Scientist: The target is the Immunity protein 35 domain-containing protein from Carbonactinospora thermoautotrophica.

Target sequence: MEIGVNHRPEPVSASVAEEATRNPFLPATEEEYLAELRDISVSCAPRRFTLCEIDRELQDGWVFGWGLAFEDNAVLFRPGDHHVTGVFQSAESALRLFSSSRNLHLVWIDPEPAPEAVTA

Starting minibinder: SNYTYDFVFIVESTPEGDIKITVFLFKFDPKGNYIPRTKIATVSDIKDAEKMLEKLMSELWEEAQ

Co-folded model of the target and the binder:
Amino acid sequence: MEIGVNHRPEPVSASVAEEATRNPFLPATEEEYLAELRDISVSCAPRRFTLCEIDRELQDGWVFGWGLAFEDNAVLFRPGDHHVTGVFQSAESALRLFSSSRNLHLVWIDPEPAPEAVTA
Amino acid sequence: SNYTYDFVFIVESTPEGDIKITVFLFKFDPKGNYIPRTKIATVSDIKDAEKMLEKLMSELWEEAQ
Repeated sequence: MEIGVNHRPEPVSASVAEEATRNPFLPATEEEYLAELRDISVSCAPRRFTLCEIDRELQDGWVFGWGLAFEDNAVLFRPGDHHVTGVFQSAESALRLFSSSRNLHLVWIDPEPAPEAVTA
Repeated sequence: SNYTYDFVFIVESTPEGDIKITVFLFKFDPKGNYIPRTKIATVSDIKDAEKMLEKLMSELWEEAQ
């Protein structure tokens, strides 16, 4: 059986198929694949953020949009009667675009990763 | 309604330092078939980018009705 993970697919070998046939449960193999998927998901996970709009006259605020910041880009999602998804080079780029007409704050839900390549 | 709609847009820098905005509108019929409609524009100033985005979205919306 070919494993349908998001890694680069490898050619299914006869030995992998034979192992699956000889052992109806491959808990170590399946557990290993699932653990790898979790590790990749965690290590590559984007940082969650919001753009929050503030109205000083009402002394109120709300979430303008929800975001995921990846290393090279960011996605902003605004739900509603129809959905709007924007792709930007960064969370800060999304903030700049929409701040031209409204008072927005960038709020990080997830902390910045420990810096080895990113120096304070 | 008979249709559902999703907007997707992309805002990116060009090599010339301008801002390129690409907007898709996906209009889904009740069976889930769709044809995306697309508009693209470039602006030189971030202050103009949101206005252009809104313009392209509005045009796509009008054309899809």

All structures and binding outcomes here come from computed models of the complex rather than measurements.

Suppose the binder's Glu50Trp variant and our first reference, the starting design, are predicted to bind about equally. True or false?

Colleague: False; predicted binding is far worse. Glu50, on the binder's helix, rests against target Leu97 and Phe98, hydrogen-bonds to Ser100 and Ser101, and forms a salt bridge with Arg102. With tryptophan, the binder cannot be placed reliably. A bulky, neutral ring probably cannot replace those polar interactions.

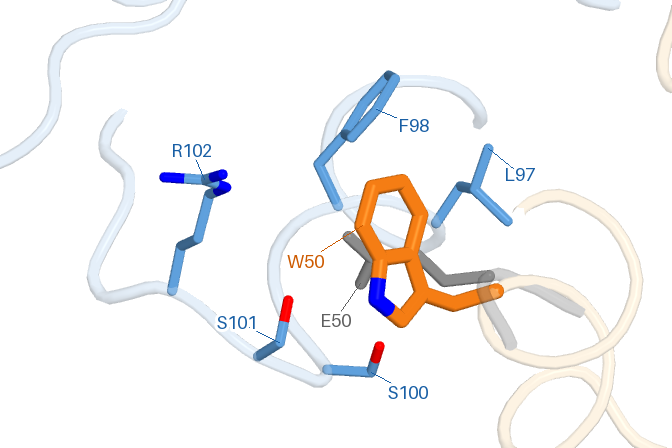
Glu50Trp, with the old side chain gray, the new one orange, and target Leu97, Phe98, Ser100, Ser101 and Arg102 blue. Here and below, any dashes link polar atoms that lie close in one sampled model; some don't hold up in repeat predictions, and the text doesn't count them.

Scientist: Would swapping the reference for the Ile10Val variant improve our binder?

Colleague: No, it is predicted to be a lateral change. Either side chain, on the binder's first strand, lies against target Val87, so isoleucine's extra carbon seems dispensable. We keep Ile10.

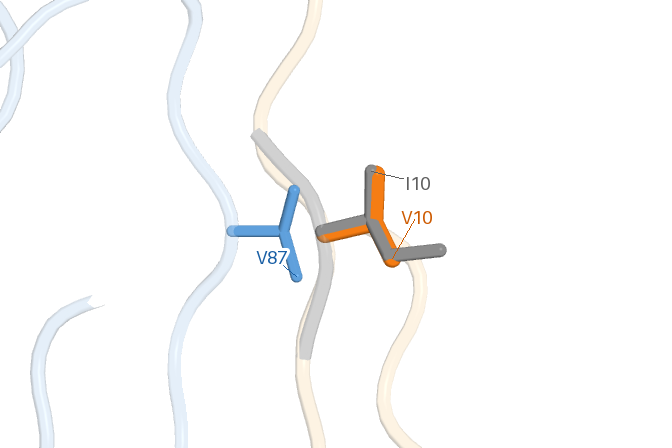
Ile10Val beside target Val87.

Scientist: Does Ser13Asp raise, lower or preserve binding?

Colleague: It raises predicted binding and becomes the reference. Ser13, on the binder's first strand, hydrogen-bonds to target Gln89. Aspartate makes a backbone hydrogen bond to that residue and also packs against it. This closer fit may explain the gain, even though binder Ala49 and Glu50 lose their packing against target Leu97.

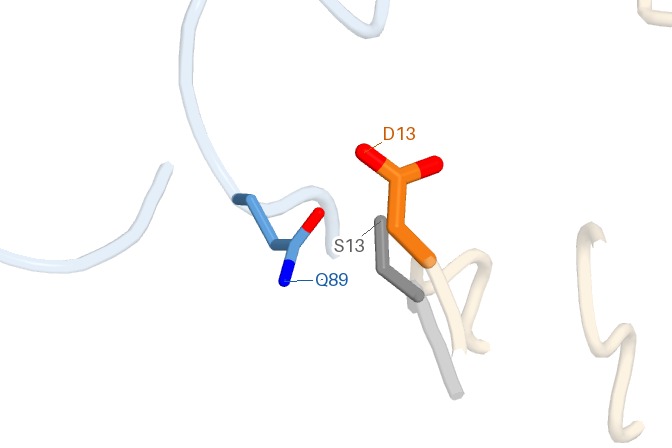
Ser13Asp beside target Gln89.

Scientist: Is Ile46Thr+Ala49Leu expected to increase affinity?

Colleague: No; a large decrease is expected. In the reference helix, Ile46 sits against target Arg96 and Leu97, while Ala49 only grazes Leu97. The variant has no trustworthy binding arrangement. Threonine may supply too little nonpolar surface, or leucine may crowd the site, but this step cannot separate the two.

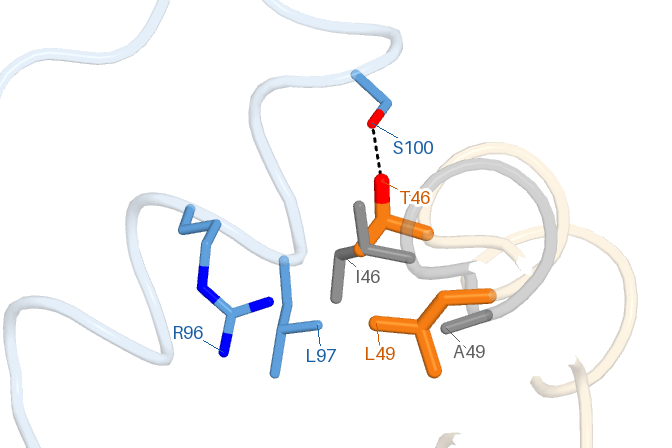
Ile46Thr+Ala49Leu near target Arg96, Leu97 and Ser100.

Scientist: Does Phe7Tyr retain, exceed or fall short of the reference's binding?

Colleague: It retains it in the prediction. Both first-strand residues contact target His82 and Val84 and make backbone hydrogen bonds to the backbone of His83 and Thr85. The added hydroxyl appears tolerated without offering anything, so Phe7 stays.

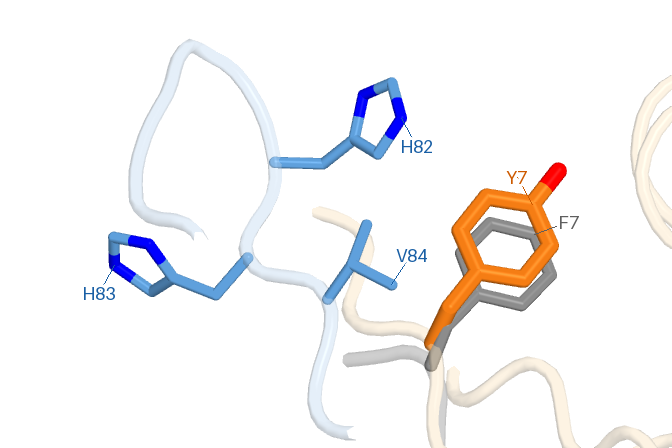
Phe7Tyr with target His82, His83 and Val84.

Scientist: Does Phe7Pro+Phe9Tyr do anything to binding at all?

Colleague: Yes, it greatly weakens predicted binding. Binder Phe7 and Phe9 pair with the target's backbone at His83, Thr85 and Val87, and Phe9 also nestles against target Val84, Thr85, Gly86, Phe88 and Phe98. No dependable complex emerges for the variant. Proline lacks the amide hydrogen used in strand pairing, which makes it a suspect, though the edits are not separated here.

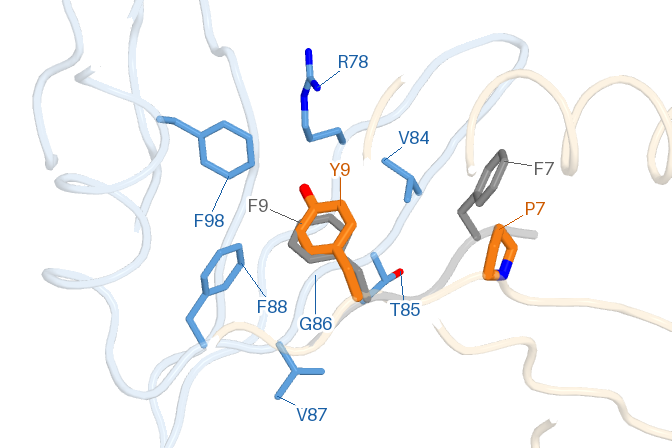
Phe7Pro+Phe9Tyr among target residues including Val84, Thr85, Val87, Phe88 and Phe98.

Scientist: True or false: the Ala49Gly variant and the reference should bind about equally?

Colleague: False; the variant is predicted to bind better, and it becomes the reference, carrying Ser13Asp along. Alanine and glycine at this helix position both only brush target Leu97, so the contacts do not explain the gain. Glycine usually destabilizes helices, so I would be wary of generalizing from it.

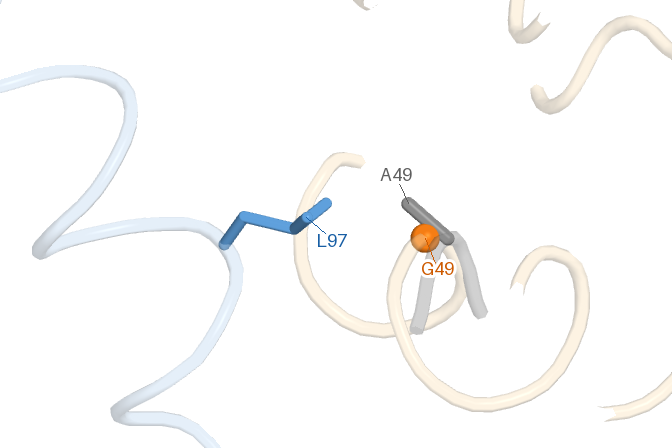
Ala49Gly near target Leu97.

Scientist: Would moving to Phe7Asn+Ile46Val be an improvement?

Colleague: No, the models show a setback. Binder Asn7 keeps the backbone pairing and the contact with target Val84 but loses His82. On the helix, Val46 still reaches target Arg96 but no longer Leu97, which binder Val11 now contacts. Both smaller side chains give up packing, and either could account for the decline.

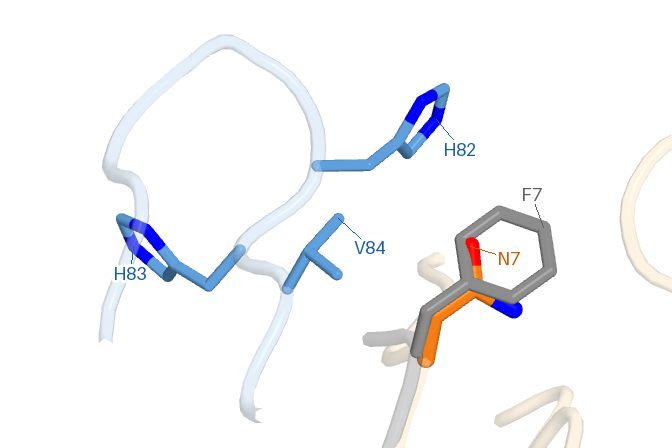
The Phe7Asn edit with target His82, His83 and Val84.

Scientist: Is binding raised, lowered or preserved by Asp18Asn?

Colleague: Preserved, according to the prediction. This position is on the binder's second strand, and neither residue makes a lasting contact with the target, which is probably why removing the charge matters little. The reference is unchanged.

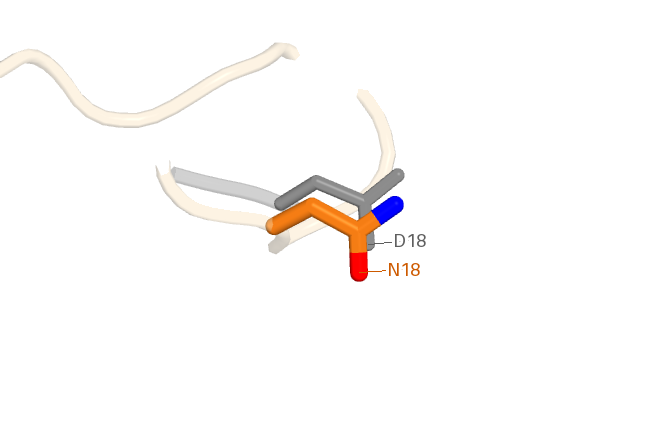
Asp18Asn, with no target residue close enough to be drawn.

Scientist: Should we expect higher affinity from Tyr5Gln+Ile46Glu?

Colleague: No; a decrease is expected. Position 5, on the first strand, only skims target His82 and His83 either way. Binder Glu46 keeps the packing against target Arg96 and adds a salt bridge to it, but loses Leu97. Elsewhere, binder Asp6 gains a hydrogen bond to the backbone of target His83, while binder Asp13 loses its bond to target Gln89. The salt bridge may be a poor trade for hydrophobic packing, although neither edit is isolated.

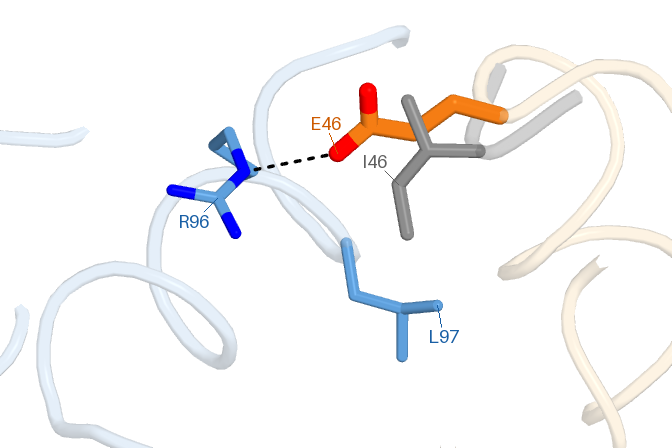
The Ile46Glu edit beside target Arg96 and Leu97.

Scientist: Does Glu12Asp match the reference, exceed it or fall short?

Colleague: It matches it in predicted binding. Both acids at this first-strand position make only glancing contact with target Gln89. Binder Asp13 loses its backbone hydrogen bond to that glutamine, suggesting that this bond alone is not decisive. Glu12 stays.

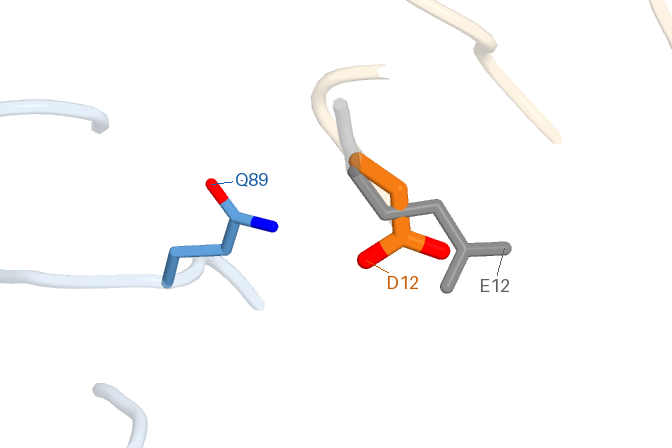
Glu12Asp near target Gln89.

Scientist: Does Phe7Tyr+Phe9Ser have any effect on binding?

Colleague: Yes, it sharply weakens modelled binding. Binder Tyr7 keeps the contacts of Phe7. Ser9 keeps the backbone hydrogen bonds but loses the packing against target Val84, Thr85, Gly86, Phe88 and Phe98, and binder Ile10 lets go of target Val87. Since Phe7Tyr alone is neutral in an earlier reference, the missing ring at position 9 is the likely cause. Strand pairing apparently needs side-chain packing to support it.

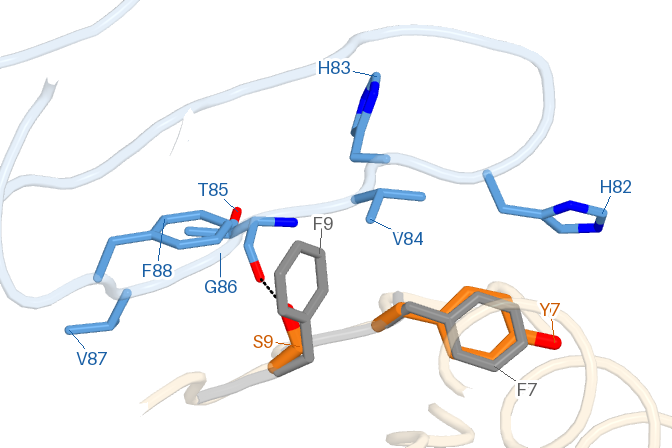
Phe7Tyr+Phe9Ser along target residues His82 through Phe88.

Scientist: Take the claim that the Trp61Asn variant and the reference bind about equally in the models. True or false?

Colleague: False; the variant is predicted to bind worse. Trp61, late in the binder's helix, leans on target His82, whereas asparagine finds no consistent partner. Binder Val11 gains contact with target Leu97, and binder Ile10 loses target Val87. Removing the broad ring next to the histidine plausibly explains the drop.

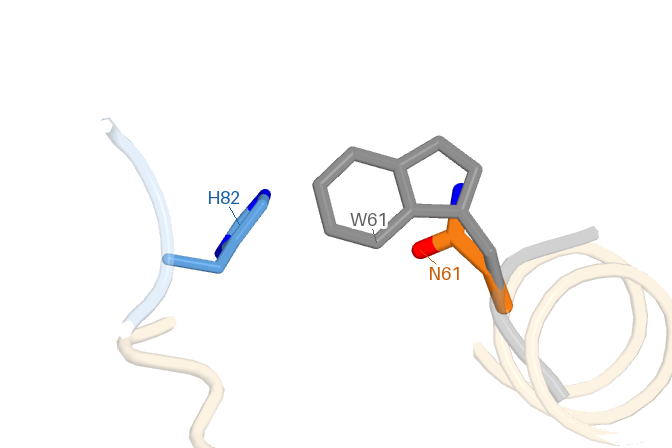
Trp61Asn near target His82.

Scientist: Would replacing the reference with Asp6Tyr+Phe9Tyr improve the binder?

Colleague: Yes, an improvement is predicted, and both edits join the reference. On the first strand, Asp6 hardly reaches target His83, while Tyr6 packs against it. Binder Tyr9 keeps the backbone pairing and the packing against target Val84, Thr85, Gly86 and Phe88, though not Phe98.

Nearby, binder Val11 gains target Leu97, binder Ile10 loses target Val87, and binder Asp13 trades packing against target Gln89 for a salt bridge with Arg96. The new aromatic contact and the salt bridge could both help, but neither edit can take the credit alone.

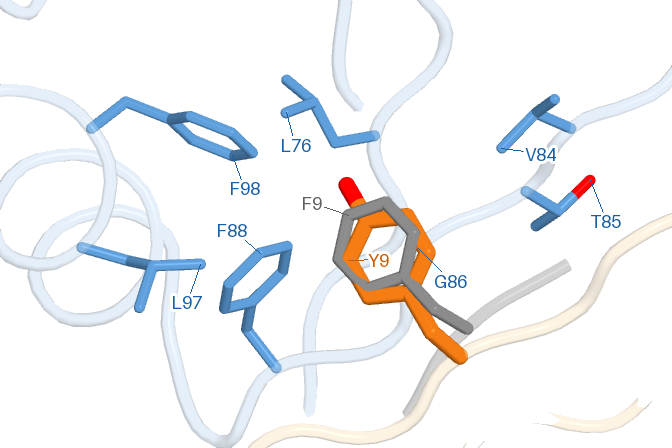
The Phe9Tyr edit among target residues including Val84, Thr85, Gly86, Phe88 and Phe98.

Scientist: Will Glu50Tyr raise, lower or preserve binding?

Colleague: It lowers predicted binding. Tyrosine keeps the helix's contact with target Phe98 but loses the hydrogen bond to Ser101 and the salt bridge with Arg102. Binder Ile10 regains target Val87 without making up the difference. As with tryptophan, a ring seems a poor substitute for a carboxylate facing this polar, positively charged loop.

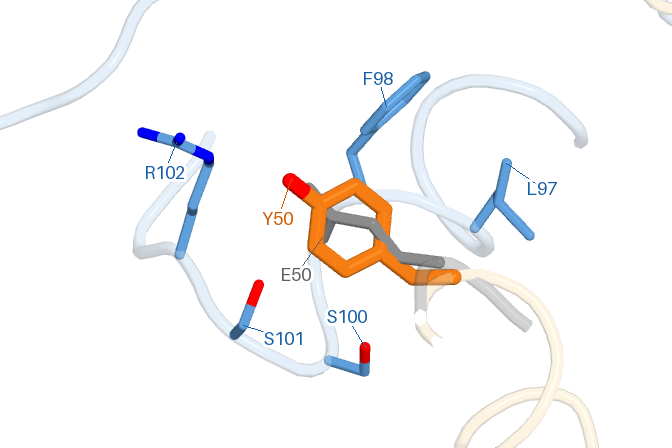
Glu50Tyr with target Leu97, Phe98, Ser100, Ser101 and Arg102.

Scientist: Is Phe7Pro on its own expected to increase affinity?

Colleague: No; a decrease is expected. Proline touches target His82 and Val84, but the backbone hydrogen bonds to His83 and Thr85 disappear. Binder Tyr6 and Met57 also lose target His83 and Val84, respectively, although binder Trp61 regains target His82. Disrupted strand pairing is the likely cost, consistent with proline's missing amide hydrogen and restricted backbone.

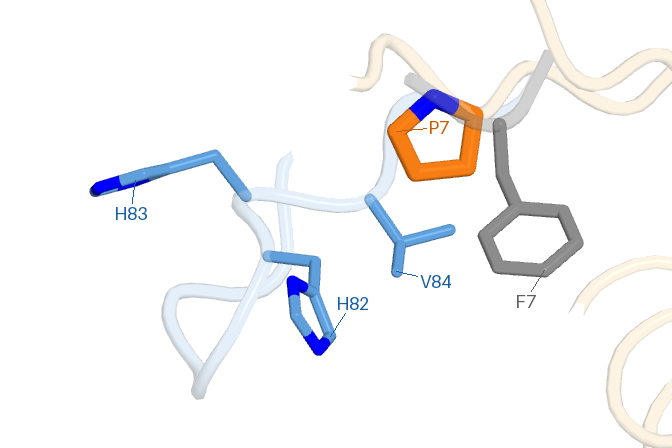
Phe7Pro with target His82, His83 and Val84.

Scientist: Does the Glu12Asn variant retain the reference's binding, surpass it or fall below it?

Colleague: It is predicted to retain it. Asparagine settles against target Gln89, which glutamate only grazes, yet the extra contact brings no clear benefit. Binder position 12 does not appear to need its charge, and the reference stays as it is.

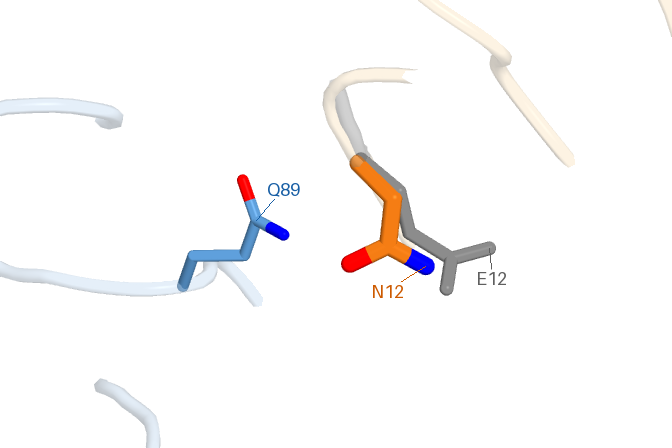
Glu12Asn beside target Gln89.

Scientist: Does Leu53His change binding at all?

Colleague: Yes, it weakens predicted binding. Leu53, on the binder's helix, lightly touches target Leu97 and Phe98, and histidine holds no stable target contact. Binder Tyr9, Ile10 and Lys47 gain contacts with target Phe98, Val87 and Ser100, respectively, so the contacts alone do not explain the loss. A more polar ring may fit poorly beside this hydrophobic patch.

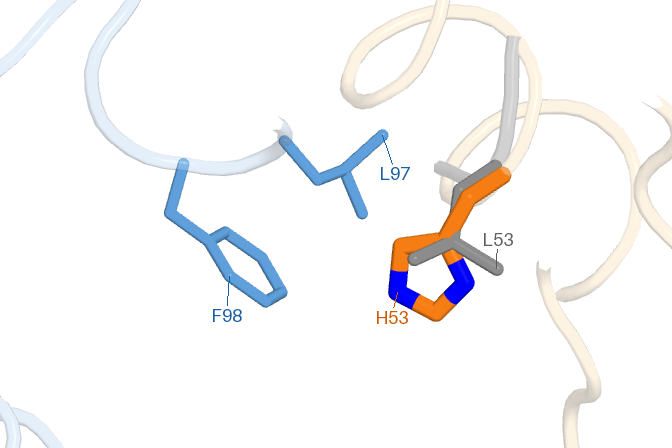
Leu53His near target Leu97 and Phe98.

Scientist: True or false: Val11Glu+Glu12Asp should bind about as well as the reference?

Colleague: False; predicted binding is far worse. Val11, on the binder's first strand, pairs with the backbone of target Val87 and tucks against Phe88 and Leu97. The variant's placement is too uncertain to assign contacts. Because Glu12Asp alone is neutral in an earlier reference, the likelier problem is Val11Glu putting a charge among nonpolar side chains.

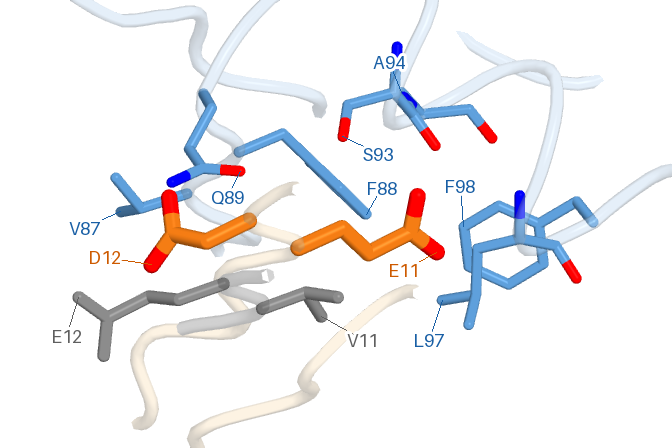
Val11Glu+Glu12Asp laid onto the reference's pose, with target residues including Val87, Phe88, Gln89 and Leu97.

Scientist: Which design comes out best overall?

Colleague: The one carrying Asp6Tyr+Phe9Tyr+Ser13Asp+Ala49Gly. It is predicted to bind far better than the start, and its interface is modelled with confidence.

Final sequence: SNYTYYFVYIVEDTPEGDIKITVFLFKFDPKGNYIPRTKIATVSDIKDGEKMLEKLMSELWEEAQ

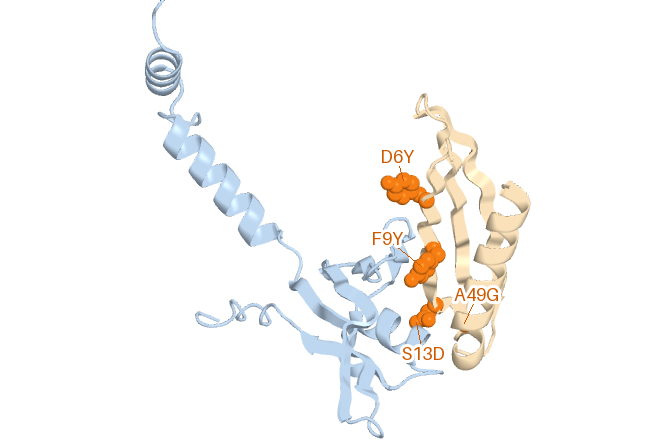
The whole final complex, with the target pale blue, the binder pale orange, and side chains that differ from the start as orange spheres.

Scientist: So what does this target want from a binder?

Colleague: The predictions favor a strand whose positions 7, 9 and 11 pair with the backbone of target His83, Thr85 and Val87. Phenylalanine or tyrosine suits position 7, position 9 appears to need an aromatic ring, and nonpolar Val11 fits against target Phe88 and Leu97. Aspartate is favored at 13, within reach of target Gln89 and Arg96. Tyrosine at 6 adds packing against target His83, though its benefit is seen only together with Phe9Tyr.

On the binder's helix, they favor glutamate at 50 facing target Ser101 and Arg102, glycine at 49 and leucine at 53. Isoleucine at 46 looks worth keeping against target Arg96 and Leu97, though its replacements all come with other edits. Binder Met57 contacts target Val84 but is untested, and tryptophan at 61 is preferred to asparagine, even though its contact does not persist in the final model.

Binder positions 10, 12 and 18 tolerate the modest edits tried. The predictions argue against proline at 7, serine at 9, a negative charge at 11, aromatic rings at 50 and histidine at 53.